# Mutating a minibinder against a hemerythrin-like protein

The target was a hemerythrin-like domain-containing protein from Oceanospirillales.

Target sequence: MKRSEILKPLSREHHVALVHAKRLLAFSEQDADAMLSYWQEVRTAVLADLNRHFEEEELLVQDIDEPLLERFHDEHRQLRGLMQTDNVKQLTIFAMLLTDHIRFEERELFPCLETLHYNILDRNRVS

Starting binder sequence: MSLEEIIRELIREVAPDIDEDSLEEAVDFLHSNVSAGFNRSRKELAAVAKAYYEDEDLQETILEAYEKLKAQ

All structures and outcomes here were computed rather than measured, with each mutant judged by its predicted interface.

## The helices and their connecting loop

The double mutation E25→I/Y52→N, in binder helices 2 and 3, was predicted to impair binding severely and was discarded. Binder E25 had only grazed target M1, but Y52 had packed against target H15, L18 and E106 and hydrogen-bonded to H15 and E106. The mutant could not be placed reliably on the target. Loss of the aromatic ring was the likelier cause, although the mutations were not tested separately.

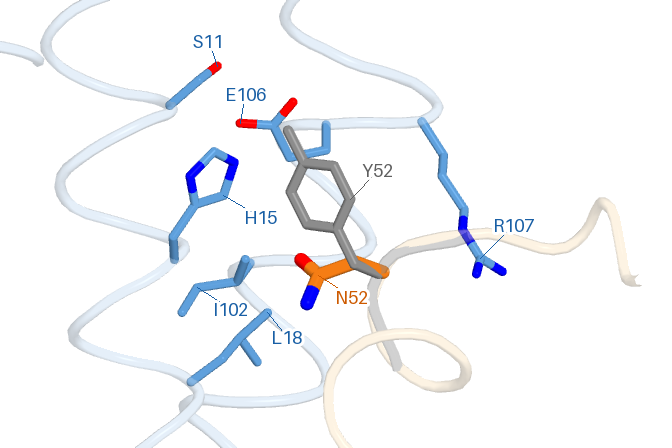
Y52→N, laid onto the earlier design's pose near target H15, L18 and E106, with the old side chain gray, the new one orange and target residues blue. In every panel, a dashed line is a polar contact in that particular model; some don't hold up in repeat predictions, and the text doesn't count them.

R40→L, in the loop between those helices, was predicted to improve binding and was carried forward. The arginine had packed against target V19 while holding its positive charge close to target R23. Leucine kept the V19 contact without the charge, which probably relieved repulsion. Nearby, binder N33 replaced S32 as a hydrogen-bond partner of target H15.

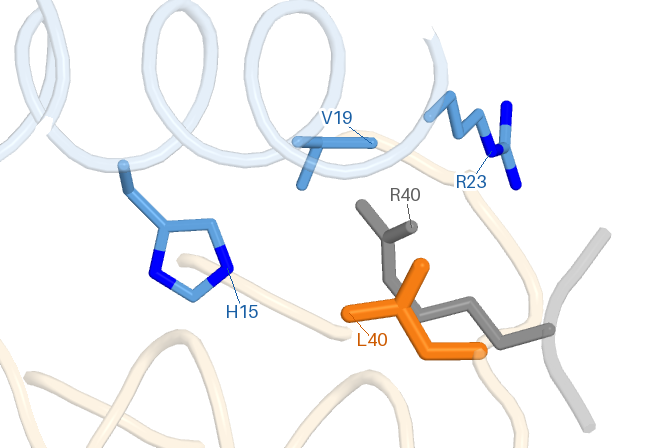
R40→L with target H15, V19 and R23.

The helix 2 mutant F29→L ranked far lower than the best design so far and was dropped. Phenylalanine had rested against target H15, and with leucine the prediction gave no dependable binding mode. A shorter, branched side chain may have been unable to fill the space beside the histidine ring.

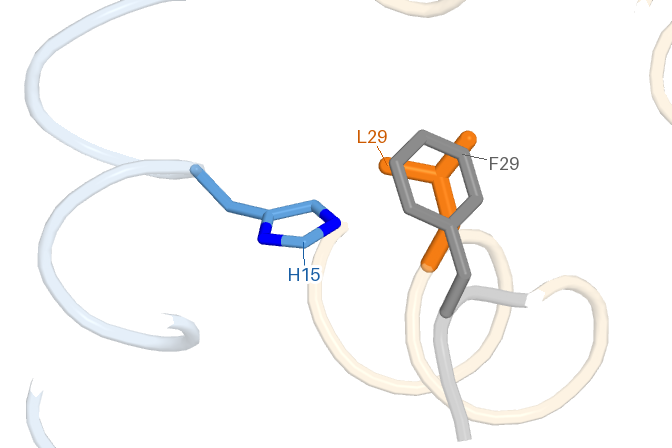
F29→L beside target H15.

In the connecting loop, F38→Y was predicted to be very damaging and was not kept. Phenylalanine had packed against target V16 and V19. Tyrosine retained V16 but left V19, instead touching and hydrogen-bonding to target H20. The new polar interaction apparently could not compensate for poorer coverage of the nonpolar valines.

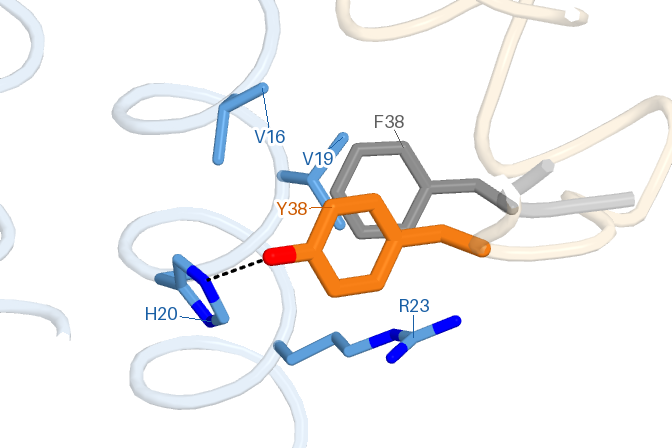
F38→Y among target V16, V19, H20 and R23.

## The end of helix 3

The mutant Y52→F/Y53→F, altered where helix 3 runs into a loop, ranked higher and became the best design so far. Binder F52 still packed against target H15, L18 and E106, although it lost the tyrosine's contact with H14 and its hydrogen bonds to the backbone of S11 and H15. Binder residue 53, previously at the fringe of target R107, now formed a backbone hydrogen bond to it. Neither mutation could be credited alone, but the hydroxyl at position 52 seemed dispensable here.

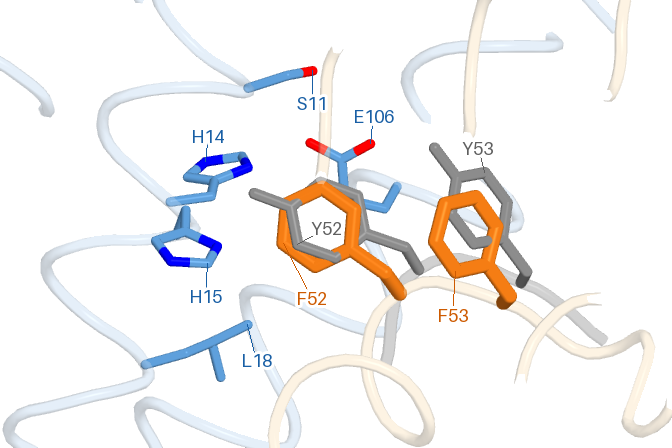
Y52→F/Y53→F with target S11, H14, H15, L18 and E106.

Combining D21→A/E54→R, in helix 2 and the loop after helix 3, was predicted to be highly harmful, and both mutations were rejected. Alanine gave up only a marginal contact with target K2. Binder residue 54 still lay against target R107, but now set one positive charge beside another, a plausible source of the penalty. The salt bridge between binder D28 and target R12 also disappeared.

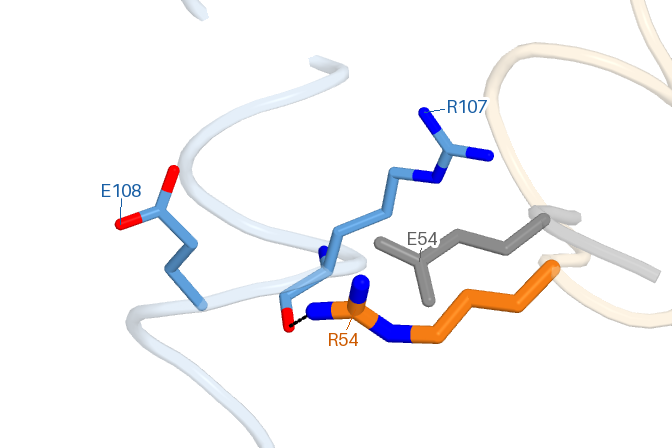
E54→R near target R107 and E108.

With K50→R in helix 3, the design ranked lower, so lysine stayed. Both residues hydrogen-bonded to target R107 through the backbone, an interaction that requires no particular side chain. The contacts did not explain the decline.

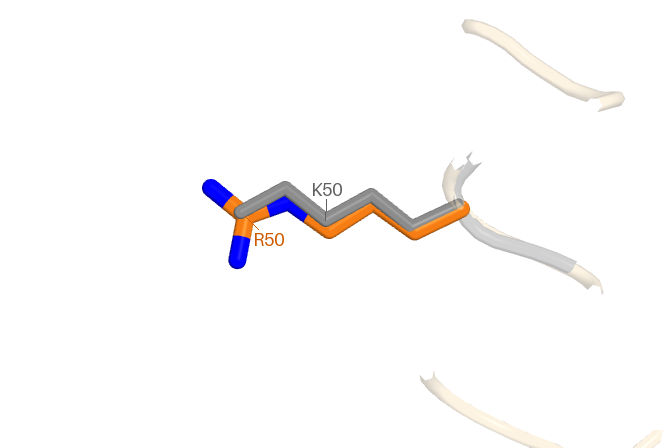
K50→R, with no target residue near enough to be drawn.

## The target surface from H15 to R23

The loop mutation L40→S was predicted to be advantageous and was retained. Serine surrendered leucine's packing against target V19 and only brushed target R23, while binder F38 and E44 both gained packing against R23. Hydrophobic contact from position 40 therefore seemed unnecessary. A small, uncharged residue may have avoided arginine's repulsion while also leaving its neighbors room to settle.

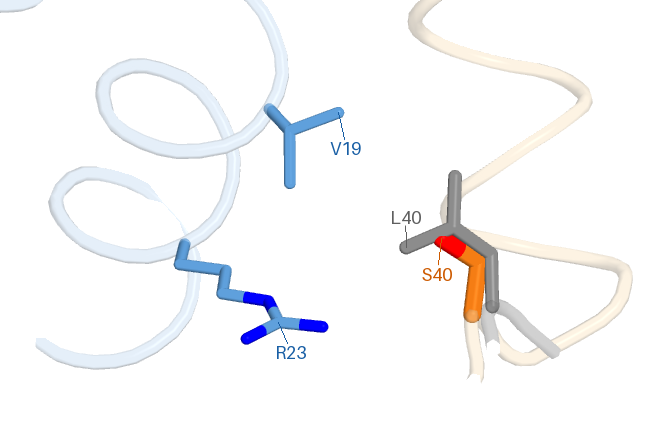
L40→S with target V19 and R23.

F29→A/A51→L, spanning helices 2 and 3, was predicted to impair binding greatly and was set aside. Alanine at binder position 29 no longer reached target H15. Binder A51 had packed against target L18, whereas the leucine met target R23, farther along the helix, suggesting that the binder had shifted. The cavity at one position, the added bulk at the other, or both could have been responsible.

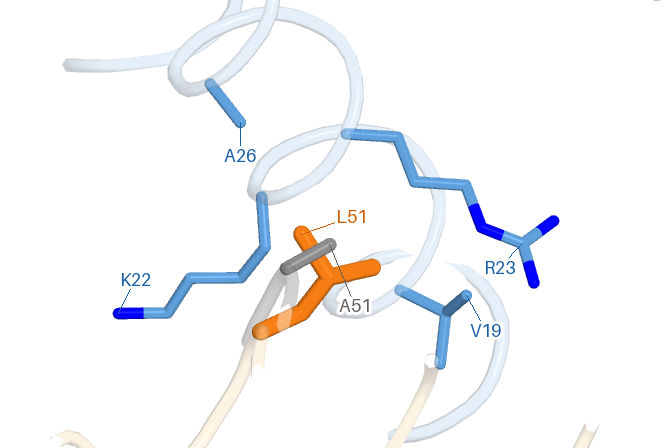
A51→L near target V19, K22, R23 and A26, with the old binder laid onto the new pose.

The mutant F38→I/A51→T, changed in the connecting loop and helix 3, ranked lower and was not pursued. Isoleucine preserved the contact with target V19 and the backbone hydrogen bond to R23, but lost the ring's packing against V16 and R23. Threonine kept target L18, adding contact with R103 and a backbone hydrogen bond to R107. The reduced reach of binder residue 38 may have outweighed those gains.

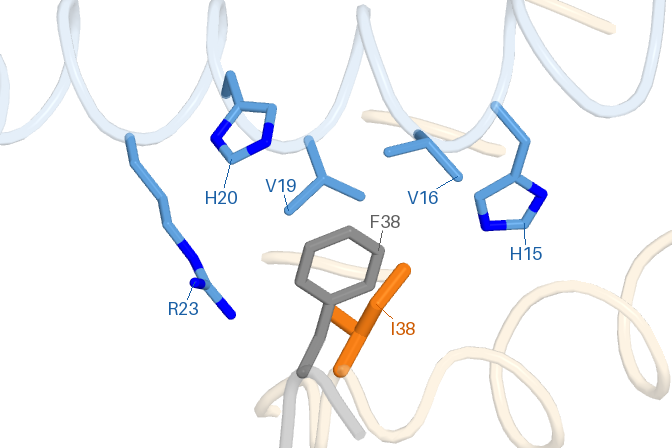
F38→I with target H15, V16, V19, H20 and R23.

Together, N33→L/F52→Y in helices 2 and 3 were predicted to be helpful, and both entered the best design so far. Leucine gave up asparagine's hydrogen bond to target H15 but packed against both H15 and V19, while binder S32 regained its hydrogen bond to H15. The restored tyrosine lost phenylalanine's contacts with target S11 and H14, kept the remaining packing, and hydrogen-bonded to H15 and E106. The pair plausibly buried more nonpolar surface while still supplying the histidine with polar partners, though the share of each mutation was unresolved.

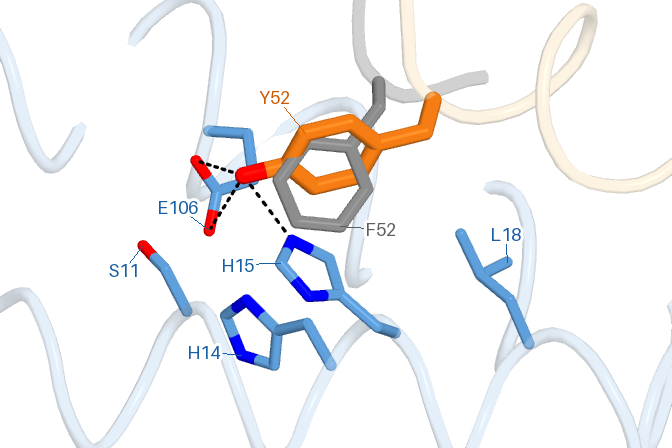
F52→Y among target S11, H14, H15, L18 and E106.

## Charged edges and aromatic contacts

E54→D, in the loop after helix 3, was predicted to be harmless but offered no clear gain, so glutamate remained. Aspartate maintained the packing against target R107 and added a salt bridge to it. Exposed ion pairs often contribute little, because water competes for both charges, and that may have applied here.

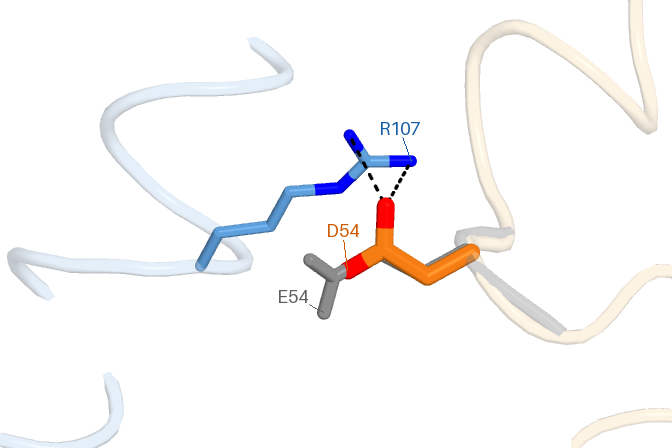
E54→D beside target R107.

In helix 2, F29→M was predicted to be tolerated, ranking about level with the best design so far without replacing it. Methionine packed against target H15 as phenylalanine had, although binder Y52 lost its hydrogen bond to that histidine. The contrast with leucine suggested that shape mattered more than aromaticity: a long, flexible side chain could apparently stand in for the ring where a branched one could not.

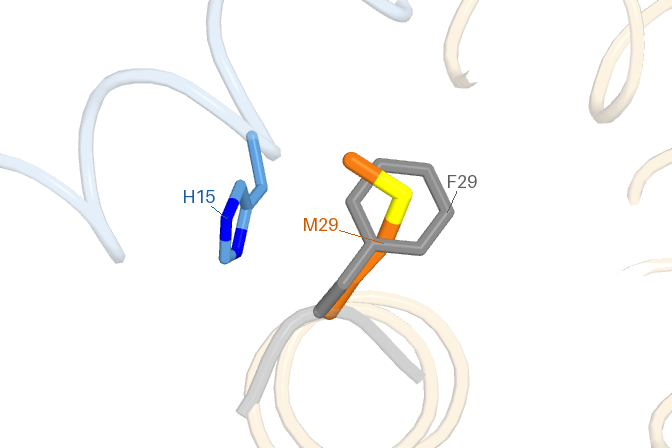
F29→M beside target H15.

The helix 3 mutation Y52→K was predicted to be harmful and was rejected. Lysine still touched and hydrogen-bonded to target H15, and it formed a salt bridge with E106, but it lost tyrosine's packing against L18 and E106. Binder L33 also parted from target V19. Complementary charge seemed a poor substitute for the broad surface of a ring.

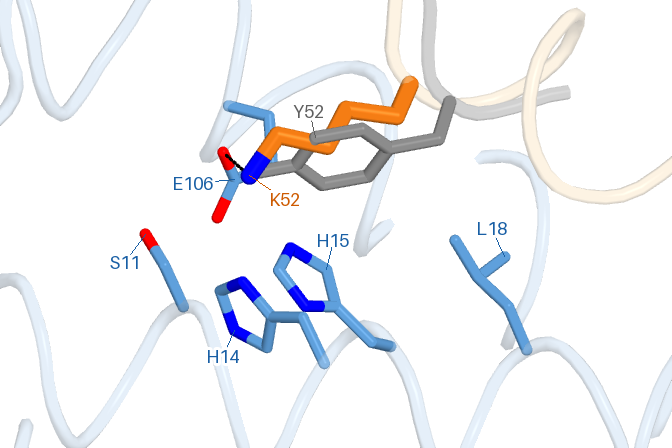
Y52→K with target S11, H14, H15, L18 and E106.

Introducing F38→Y/E44→Q into the connecting loop and helix 3 was predicted to impair binding, and neither mutation was kept. This time tyrosine retained the packing against target V16, V19 and H20 and hydrogen-bonded to H20, but the backbone hydrogen bond to target R23 was lost. Neutral glutamine could not reproduce glutamate's salt bridge with R23 and scarcely reached it. Both mutations may have loosened the hold on this arginine.

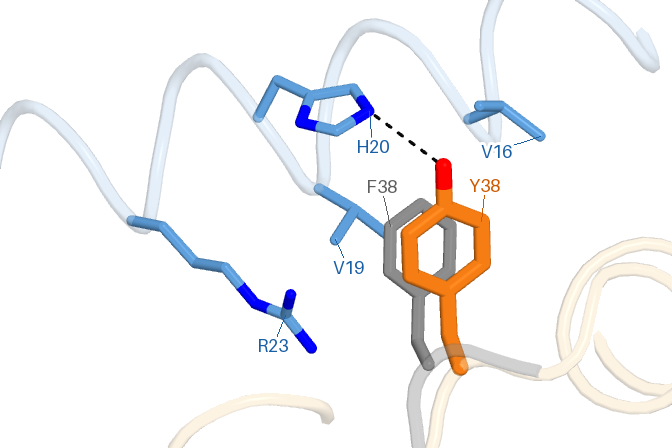
F38→Y near target V16, V19, H20 and R23.

The helix 2 mutant D28→E/L33→W ranked far lower and was discarded. Glutamate preserved aspartate's salt bridge with target R12. Tryptophan kept leucine's contact with target V19 but not H15, and binder F38 lost its backbone hydrogen bond to target R23. Crowding by the large indole was a reasonable explanation, though the longer acid could also have contributed.

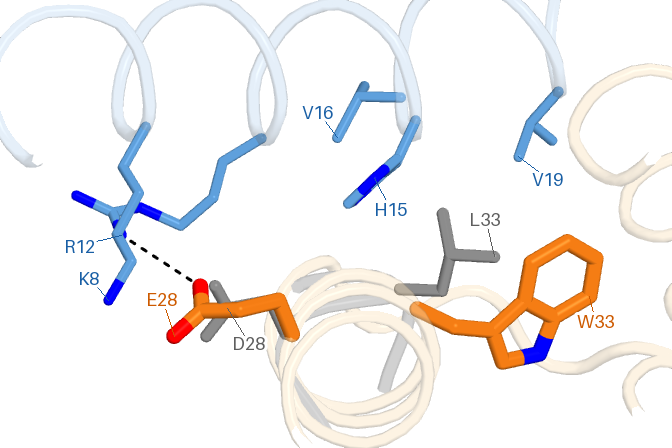
D28→E/L33→W with target K8, R12, H15, V16 and V19.

E44→P, in helix 3, was predicted to be damaging and was left out. Proline lost glutamate's packing and salt bridge with target R23 and made no lasting contact of its own. Binder F38 also lost its packing against target V16 and H20 and its backbone hydrogen bond to R23. Because proline restricts the backbone and lacks an amide hydrogen, it may have disturbed the adjoining loop as well as removing a charge.

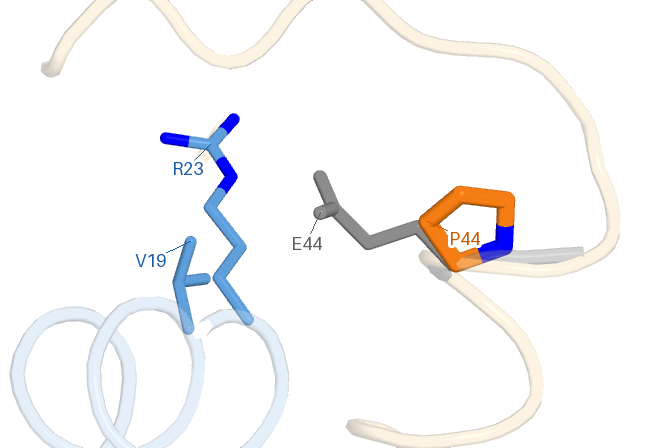
E44→P near target V19 and R23.

## The interface as a whole

The best design overall was the one produced by N33→L/F52→Y. It ranked far higher than the start, and its interface was predicted with confidence. Since position 52 had returned to tyrosine, its net mutations were N33→L/R40→S/Y53→F.

Final binder sequence: MSLEEIIRELIREVAPDIDEDSLEEAVDFLHSLVSAGFNSSRKELAAVAKAYFEDEDLQETILEAYEKLKAQ

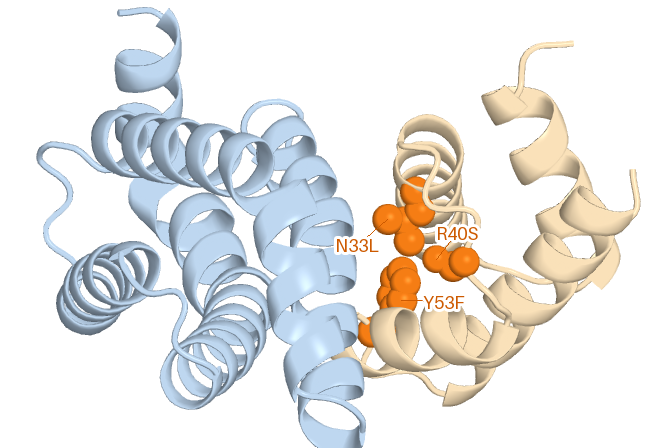
The final complex, with the target pale blue, the binder pale orange and side chains that differ from the start shown as orange spheres.

The predictions favored a binder that covered target H15, V16, L18 and V19 with closely fitting, largely nonpolar side chains. At binder position 29 this meant phenylalanine or methionine, and at 38 phenylalanine. Position 52 favored an aromatic ring, with tyrosine also able to hydrogen-bond to target H15 and E106. Binder L33 and F53 belonged to the best combination, although each arrived with a second mutation. Binder V48 and A51 completed the packing on target L18.

Around this patch the target presented positive charges, which the best design met with acids: binder E24 paired with target K8, D28 with target R12 and E44 with target R23. Either acid suited binder position 54 beside target R107, and small, neutral serine did best at binder position 40.

The predictions disfavored arginine at binder positions 40 and 50, leucine at 29, tyrosine at 38, lysine at 52 and proline at 44. Less directly, the double mutants argued against a positive charge at 54, tryptophan at 33 and added bulk at 51. An extra hydrogen bond or salt bridge did not by itself improve predicted binding, particularly when it came at the expense of packing on the central patch.